# Shaping a minibinder for ArsR

A phenylalanine sits in a short loop of the bacterial regulatory protein ArsR, its aromatic ring flanked in sequence by an arginine and a proline. This loop and the helices around it are the site for a 73-residue minibinder.

Target sequence: MARQLVHPDLRNVSIAQVLSALGDPARLRIMTVLGDGEEHPRGDFDIGVGPSTLSHHMKTLREAGLTQHRLEGTRCFVSLRKDAMRRFPELLESVLEAFTAEVSGVLRTTPR

Starting binder: MSLLSARRLTPRQRRRVRRHNRRVARAIRRAYRREGEPISREEVRERLFFLFVAMSGGGDPAEYAELLDIVLQ

Here is the predicted structure of the unmutated complex.
């Protein structure tokens, strides 16, 4: 039986730490995938970064209390942490909606 | 700003970006209020700017400054 990962007590996570975790395009891509409210195998995150970089982003999100990580044998499954969603529903929803609009091309129609 | 005008955001696109930024700014203020932590108008602007750069995929910060000022009025 593999040990489970340690997740922070949300009372010990500052709003500044949450905002810092959301302030990166790769982490916003991860959060967008998790927006369906389902568990995703860690290997399913095709966000254009290498494995060690993905691992660092995942740890940052977990330590900010935004994601739940469940070990099952050698596999890791990631989902949005439900109590984080209850704590900051408007913040998370508005940031991800704005990010999706930006990724879908409102500002990206500008020549590179 | 000549660089900003060269990007050629339409009036509809500018309104959409401002609407999203207003929502995020309100959510930041509400989150701090809910946690009982004080935050100034300028600090909200700083948080929003940081997030907006990330949300835009790393665009030119000078270009977005005008759009942020409207949010904080």

Every structure and outcome here comes from a computer prediction, with nothing measured in the lab. A script makes each variant from the baseline, the best design so far. Changes are always in the binder, and target residues are labelled as such.

## 1. Q13E and Y32F

What happens when helix 2 gains an acid and loses a hydroxyl? Q13 rests on target V106, and Y32 on target I15 and L19.

Result: The variant ranks worse than the start. E13 has no stable partner, F32 keeps only target I15, and binder L9 and V17 leave target L107. Thinner packing at both ends of the helix may be responsible.

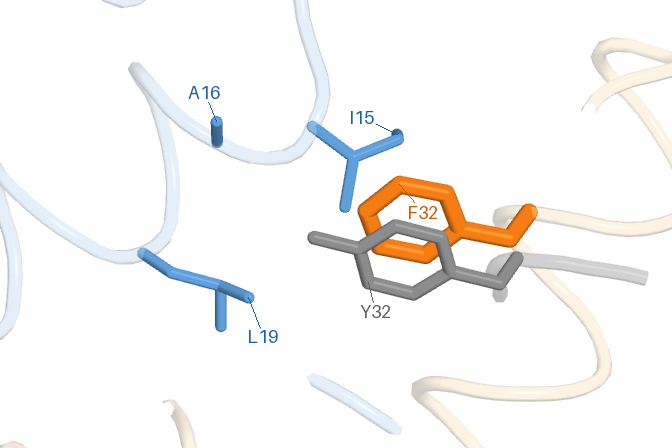
Y32F, with the old side chain in gray, the new one in orange, and target I15, A16 and L19 in blue. In every panel, a dashed line is a polar contact in that particular model; the text goes by what most predictions agree on, which may be fewer bonds.

## 2. V24G and A31E

How do glycine and glutamate fare in helix 2? V24 lies against target S94 and V95, and A31 against target I15 and F88.

Result: Predicted binding is far weaker, and the model cannot place the binder reliably. Glycine removes packing and tends to loosen helices, while glutamate brings charge to a greasy patch. Either could explain the loss.

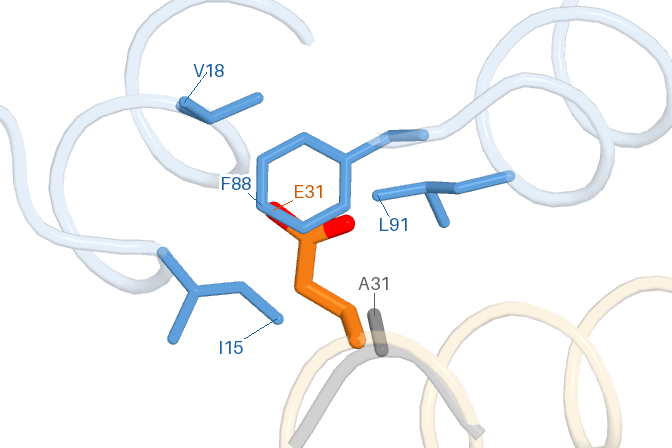
A31E laid onto the baseline's pose, near target I15, V18, F88 and L91.

## 3. F50H and F52L

Does helix 3 need these two phenylalanines? F50 covers target G23, and F52 meets target L107.

Result: The ranking is about the same, so the baseline stays. H50 only grazes target G23, and L52 makes no lasting contact, suggesting that neither phenyl ring is essential.

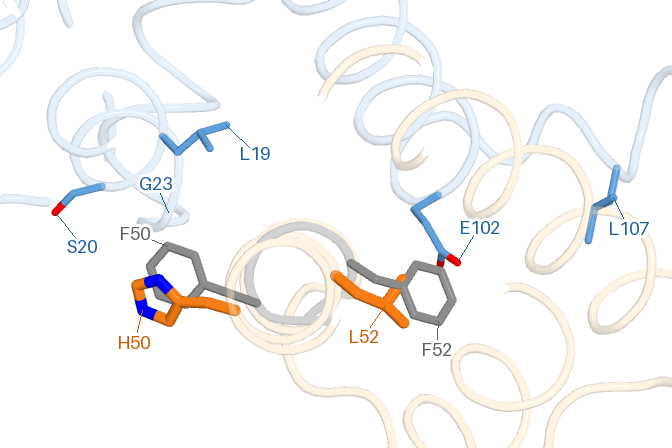
F50H and F52L with target L19, S20, G23, E102 and L107.

## 4. A31I, E35V and Y64R

What if helix 2 takes two branched side chains and helix 4 an arginine? A31 touches target I15 and F88, E35 forms a salt bridge with target R87 and touches F88, and Y64 meets target L107.

Result: This variant comes out far behind in the prediction. With no dependable pose, the cause is uncertain. Crowding, the missing salt bridge and the lost aromatic ring are all candidates.

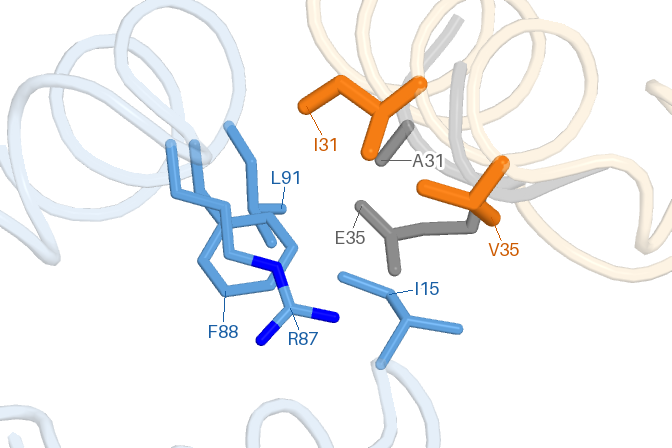
A31I and E35V beside target I15, R87, F88 and L91.

## 5. L51V and Y64F

Do two small trims matter? L51 in helix 3 reaches target L22, while Y64 leans on target L107.

Result: The design underperforms badly in silico. V51 touches target V95 instead of L22, F64 has no steady partner, and binder L9, Q13 and V17 lose their contacts. Valine may be too short to fill leucine's place, though the missing tyrosine hydroxyl could also count.

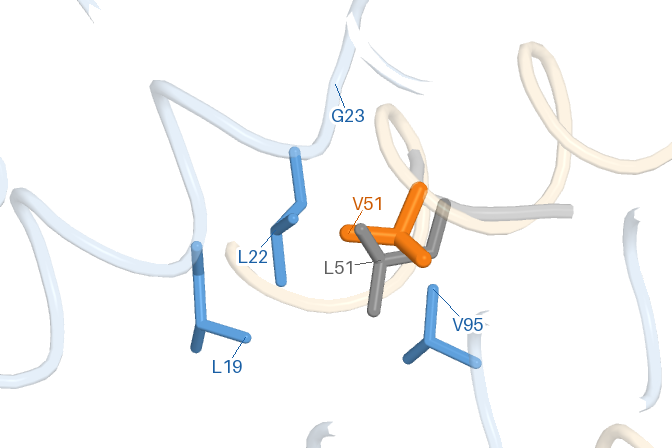
L51V among target L19, L22, G23 and V95.

## 6. Q13W and V24I

What does extra bulk do on helix 2? Q13 contacts target V106, and V24 sits over target S94 and V95.

Result: Predicted binding is stronger, and both changes enter the baseline. W13 keeps target V106 and hydrogen bonds to the backbone of target V103. I24 retains valine's partners, perhaps filling the space more snugly with its extra carbon. Either change could supply the gain.

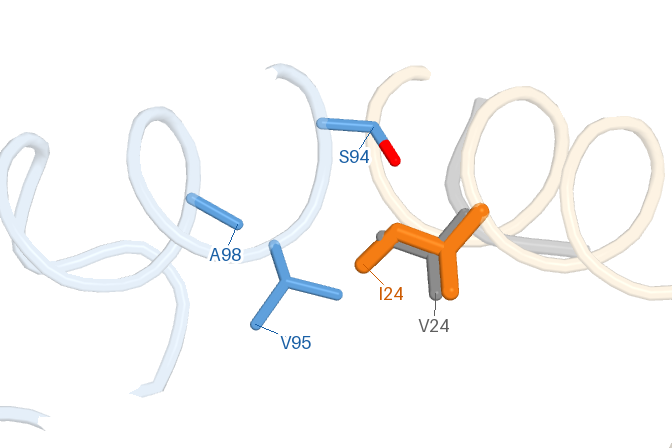
V24I against target S94, V95 and A98.

## 7. W13E and E35D

How does helix 2 respond to one new acid and one shorter acid? W13 engages target V103 and V106, while E35 engages target R87 and F88.

Result: The variant ranks worse. The pose shifts, and E13 still touches target V106 but lacks the backbone hydrogen bond. D35 keeps the salt bridge to target R87 and trades target F88 for I15. Its shorter reach may pull the binder into a poorer position.

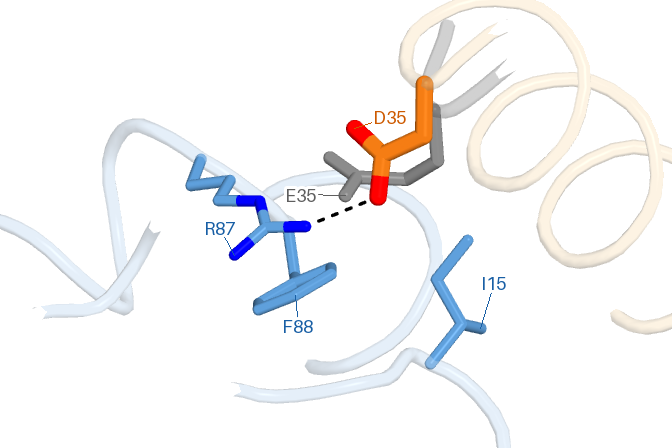
E35D near target I15, R87 and F88.

## 8. R47I and G58W

Does more hydrophobic surface make a difference? R47 in helix 3 lies along target L19, and G58, in a loop, brushes target P25.

Result: The prediction is essentially level, and neither change is kept. I47 still meets target L19, so this contact probably depends on carbon atoms more than on charge. W58 finds no stable partner for its large ring.

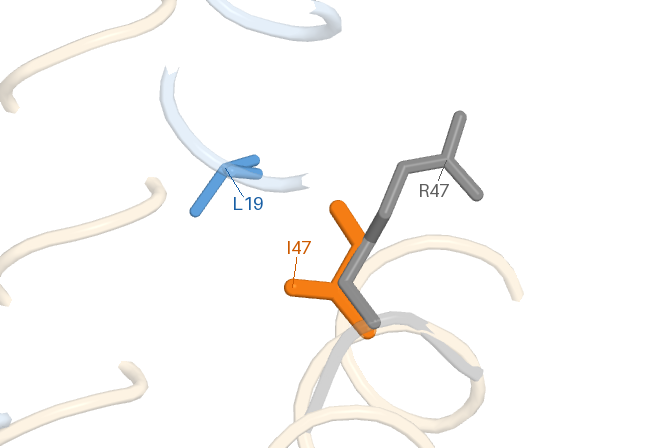
R47I next to target L19.

## 9. R16Y and L51E

What follows from a tyrosine in helix 2 and an acid in helix 3? R16 only skims target E102 and V103, whereas L51 presses on target L22.

Result: By the model, this design is far less likely to bind, and no reliable pose emerges. Burying a charge against a leucine is the likelier problem, although R16Y is not tested alone.

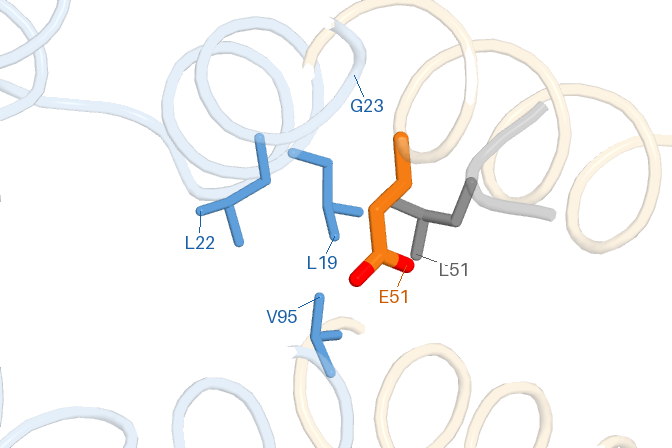
L51E laid onto the baseline's pose, among target L19, L22, G23 and V95.

## 10. W13E, N21Q and I70E

What happens when W13E returns in different company? W13 contacts target V103 and V106, while N21 in helix 2 and I70 in helix 4 have no regular target partners.

Result: The variant comes out ahead, and all three changes carry forward. E13 touches target V106, and Q21 and E70 stay off the interface. The pose shifts, bringing R47 against target A16, and L51 and M55 against target V95. Better seating of helix 3 may explain the gain, but the contacts do not reveal which change causes it.

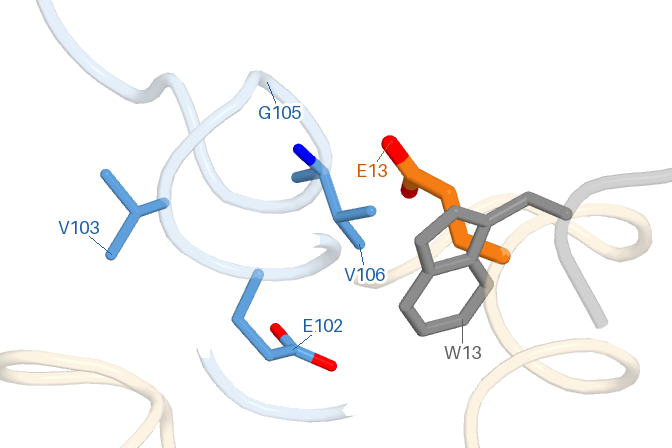
W13E with target E102, V103, G105 and V106.

## 11. H20L, A27N and Y32I

How does helix 2 handle a reshuffle of polar and nonpolar groups? H20 rests on target E97 and A98, A27 on target E90 and L91, and Y32 on target I15.

Result: Predicted binding is weaker. In a shifted pose, N27 adds hydrogen bonds to target S94 and the backbone of target E90, L20 keeps only target A98, and I32 stays on target I15. The new bonds may not repay the cost of shedding water and moving the helix.

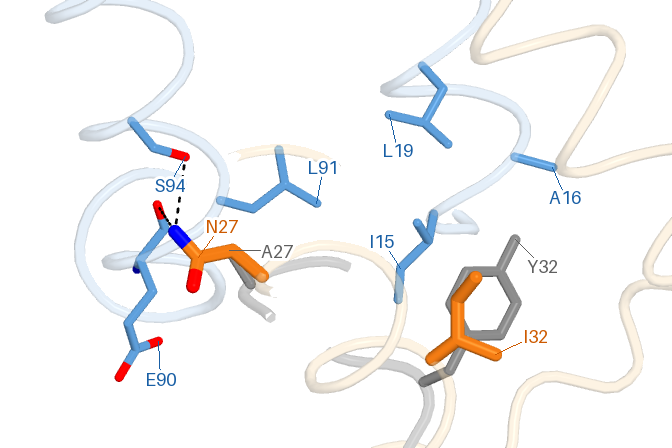
A27N and Y32I with target I15, L19, E90, L91 and S94.

## 12. R7N and R34E

How much do two arginines contribute? R7, in a loop, hydrogen bonds to the backbone of target V106 and touches target T109. R34 in helix 2 forms a salt bridge with target E90.

Result: The variant roughly ties with the baseline and is set aside. Neither new residue holds a contact, but binder R30 takes over the bridge to target E90, which may compensate.

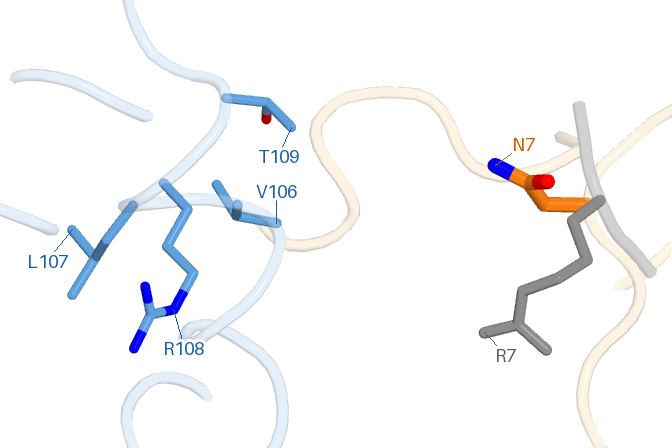
R7N near target V106, L107, R108 and T109.

## 13. Y32F and R34I

What if this end of helix 2 becomes less polar? Y32 touches target I15, and R34 pairs with target E90.

Result: The design underperforms in silico. F32 reaches both I15 and L19 on the target, while I34 loses the salt bridge, this time without R30 stepping in. That may be the cost, but both variants carrying Y32F fall behind, so the hydroxyl may matter too.

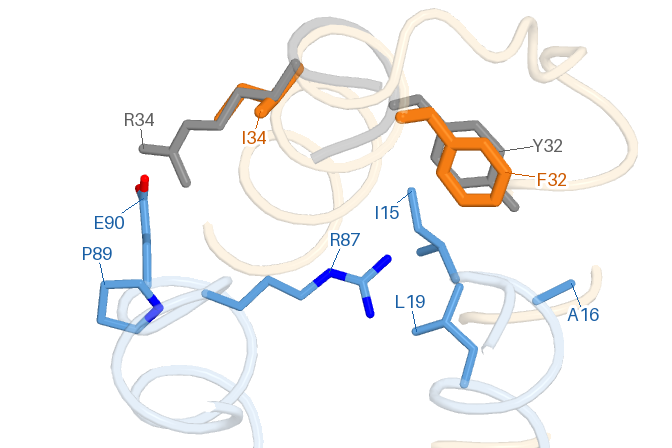
Y32F and R34I with target I15, L19, R87 and E90.

## 14. F52Y and M55I

How does helix 3 take an added hydroxyl and a branched side chain? F52 grazes target A98, and M55 lies across target V95, A98 and F99.

Result: This variant outperforms the baseline in silico and replaces it. I55 sits against target A98, F99 and E102, Y52 lightly brushes target A98 and E102, and binder Y64 gains contact with target E102. Isoleucine is less flexible than methionine and may settle more readily here, though the pair shares the credit.

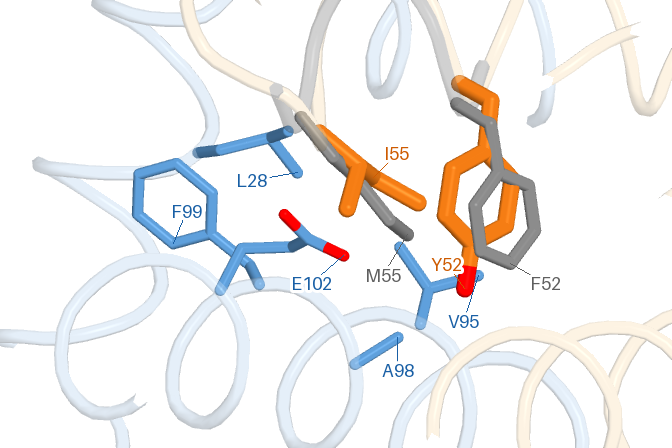
M55I and F52Y with target L28, V95, A98, F99 and E102.

## 15. R16I and A31I

What do two isoleucines do in helix 2? R16 hardly reaches target A101, and A31 nestles against target I15 and F88.

Result: The ranking scarcely moves, and the baseline stands. I16 meets target L107 and I31 adds target L91, gains perhaps offset by binder R34 nearing the like-charged target R87. Since isoleucine fits at 31 here, E35V or Y64R becomes the likelier culprit in variant 4.

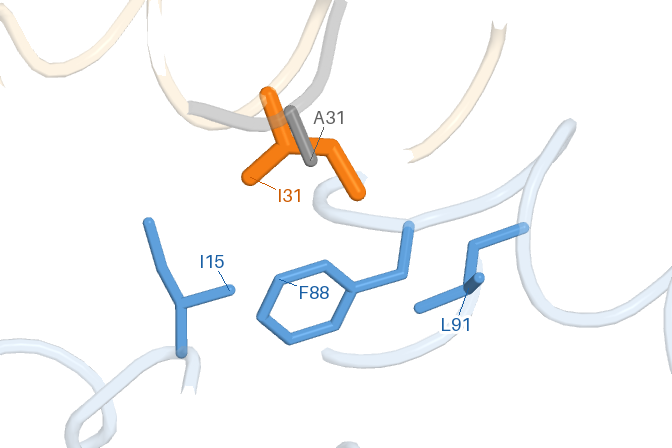
A31I against target I15, F88 and L91.

## 16. Y32D and E37Y

What if a ring becomes an acid and a nearby acid becomes a ring? Y32 lies on target I15, which E37, in the loop after helix 2, only skims.

Result: The variant ranks far worse. Neither new side chain holds a contact, and binder Y64 leaves target E102. Aspartate is short and charged, so it is probably a poor cover for the hydrophobic target I15.

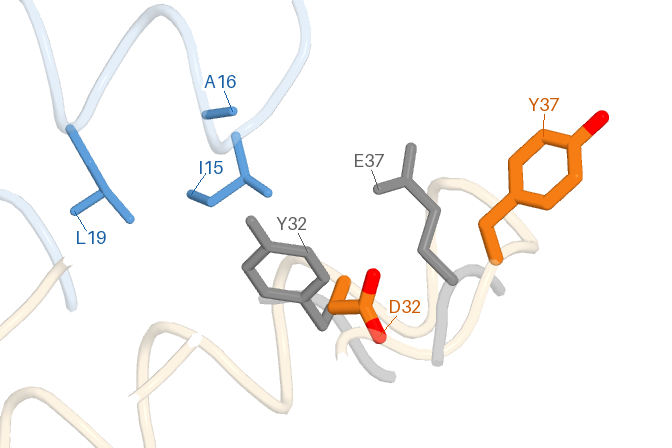
Y32D and E37Y near target I15, A16 and L19.

## 17. H20Y and I24Y

How do two tyrosines fare in the middle of helix 2? H20 contacts target E97 and A98, and I24 contacts target S94 and V95.

Result: Predicted binding is much weaker. Y20 keeps histidine's partners, but Y24 now meets target L91 and V95. The pose shifts, separating L51 from target L22 and A54 from target D24. A ring at 24 may wedge helix 3 away from the target.

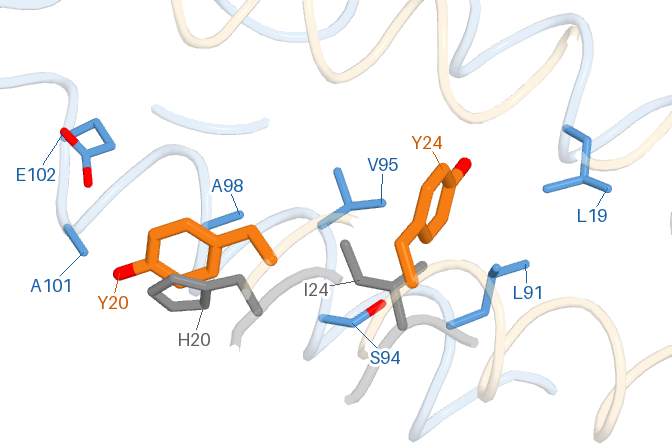
H20Y and I24Y with target L91, S94, V95, A98 and A101.

## 18. A27S, I55S and Y64H

What comes of polar replacements across three helices? A27 touches target E90 and L91, I55 covers target A98, F99 and E102, and Y64 rests against target E102 and hydrogen bonds to it.

Result: The design falls far behind in the prediction. S27 adds a hydrogen bond to target S94, but S55 retains only target F99, and H64 has no steady contact. The lost packing probably outweighs the polar gain.

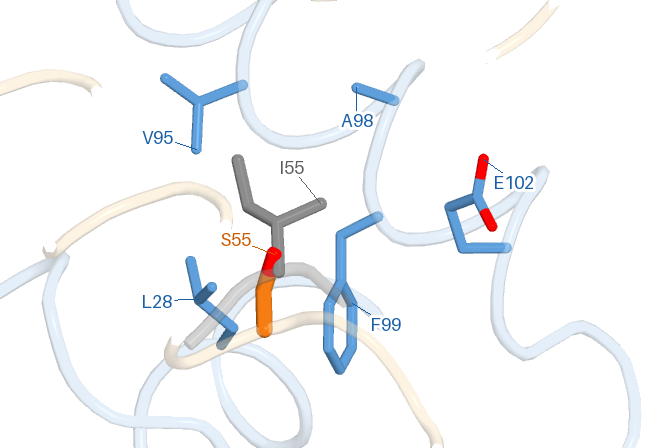
I55S among target L28, V95, A98, F99 and E102.

## The final design

Variant 14 is the best overall and ranks far better than the start. It carries Q13E (by way of tryptophan), N21Q, V24I, F52Y, M55I and I70E, and its interface is predicted with confidence.

Final binder: MSLLSARRLTPRERRRVRRHQRRIARAIRRAYRREGEPISREEVRERLFFLYVAISGGGDPAEYAELLDEVLQ

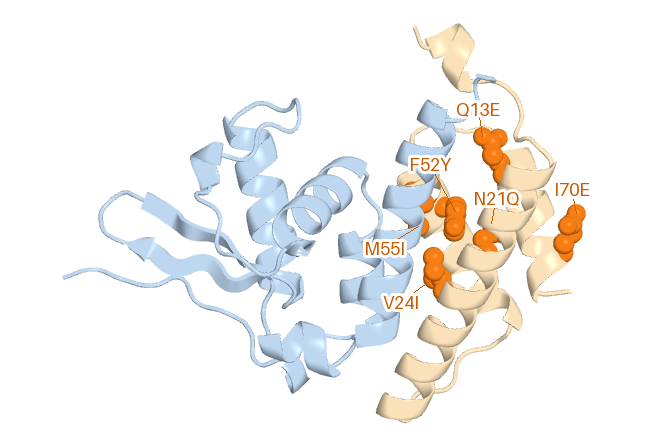
The final complex, with the target in pale blue, the binder in pale orange, and side chains that differ from the start as orange spheres.

## What ArsR wants from a binder

The predictions favor a closely fitted hydrophobic core on binder helices 2 and 3. Because changes always come in groups, each position's preference is an inference.

Medium aliphatic side chains suit the center: I24 on target S94 and V95, L51 on target L22, and I55 on target A98, F99 and E102. Alanine suits position 27, and either alanine or isoleucine fits at 31, beside target F88. Tyrosine is favored at 32, on target I15, and at 64, bonded to target E102. Every variant that replaces either one ranks lower.

Around this core, H20 lies on target E97 and A98, and opposite charges pair up: R23 with target E93 and E97, R30 with target E90, and E35 with target R87. Positions 47, 50 and 52 appear more forgiving.

The predictions argue against acids at 31, 32 or 51, glycine or a large ring at 24, valine at 51 and serine at 55. They also give no reason to trade hydrophobic packing for an extra hydrogen bond.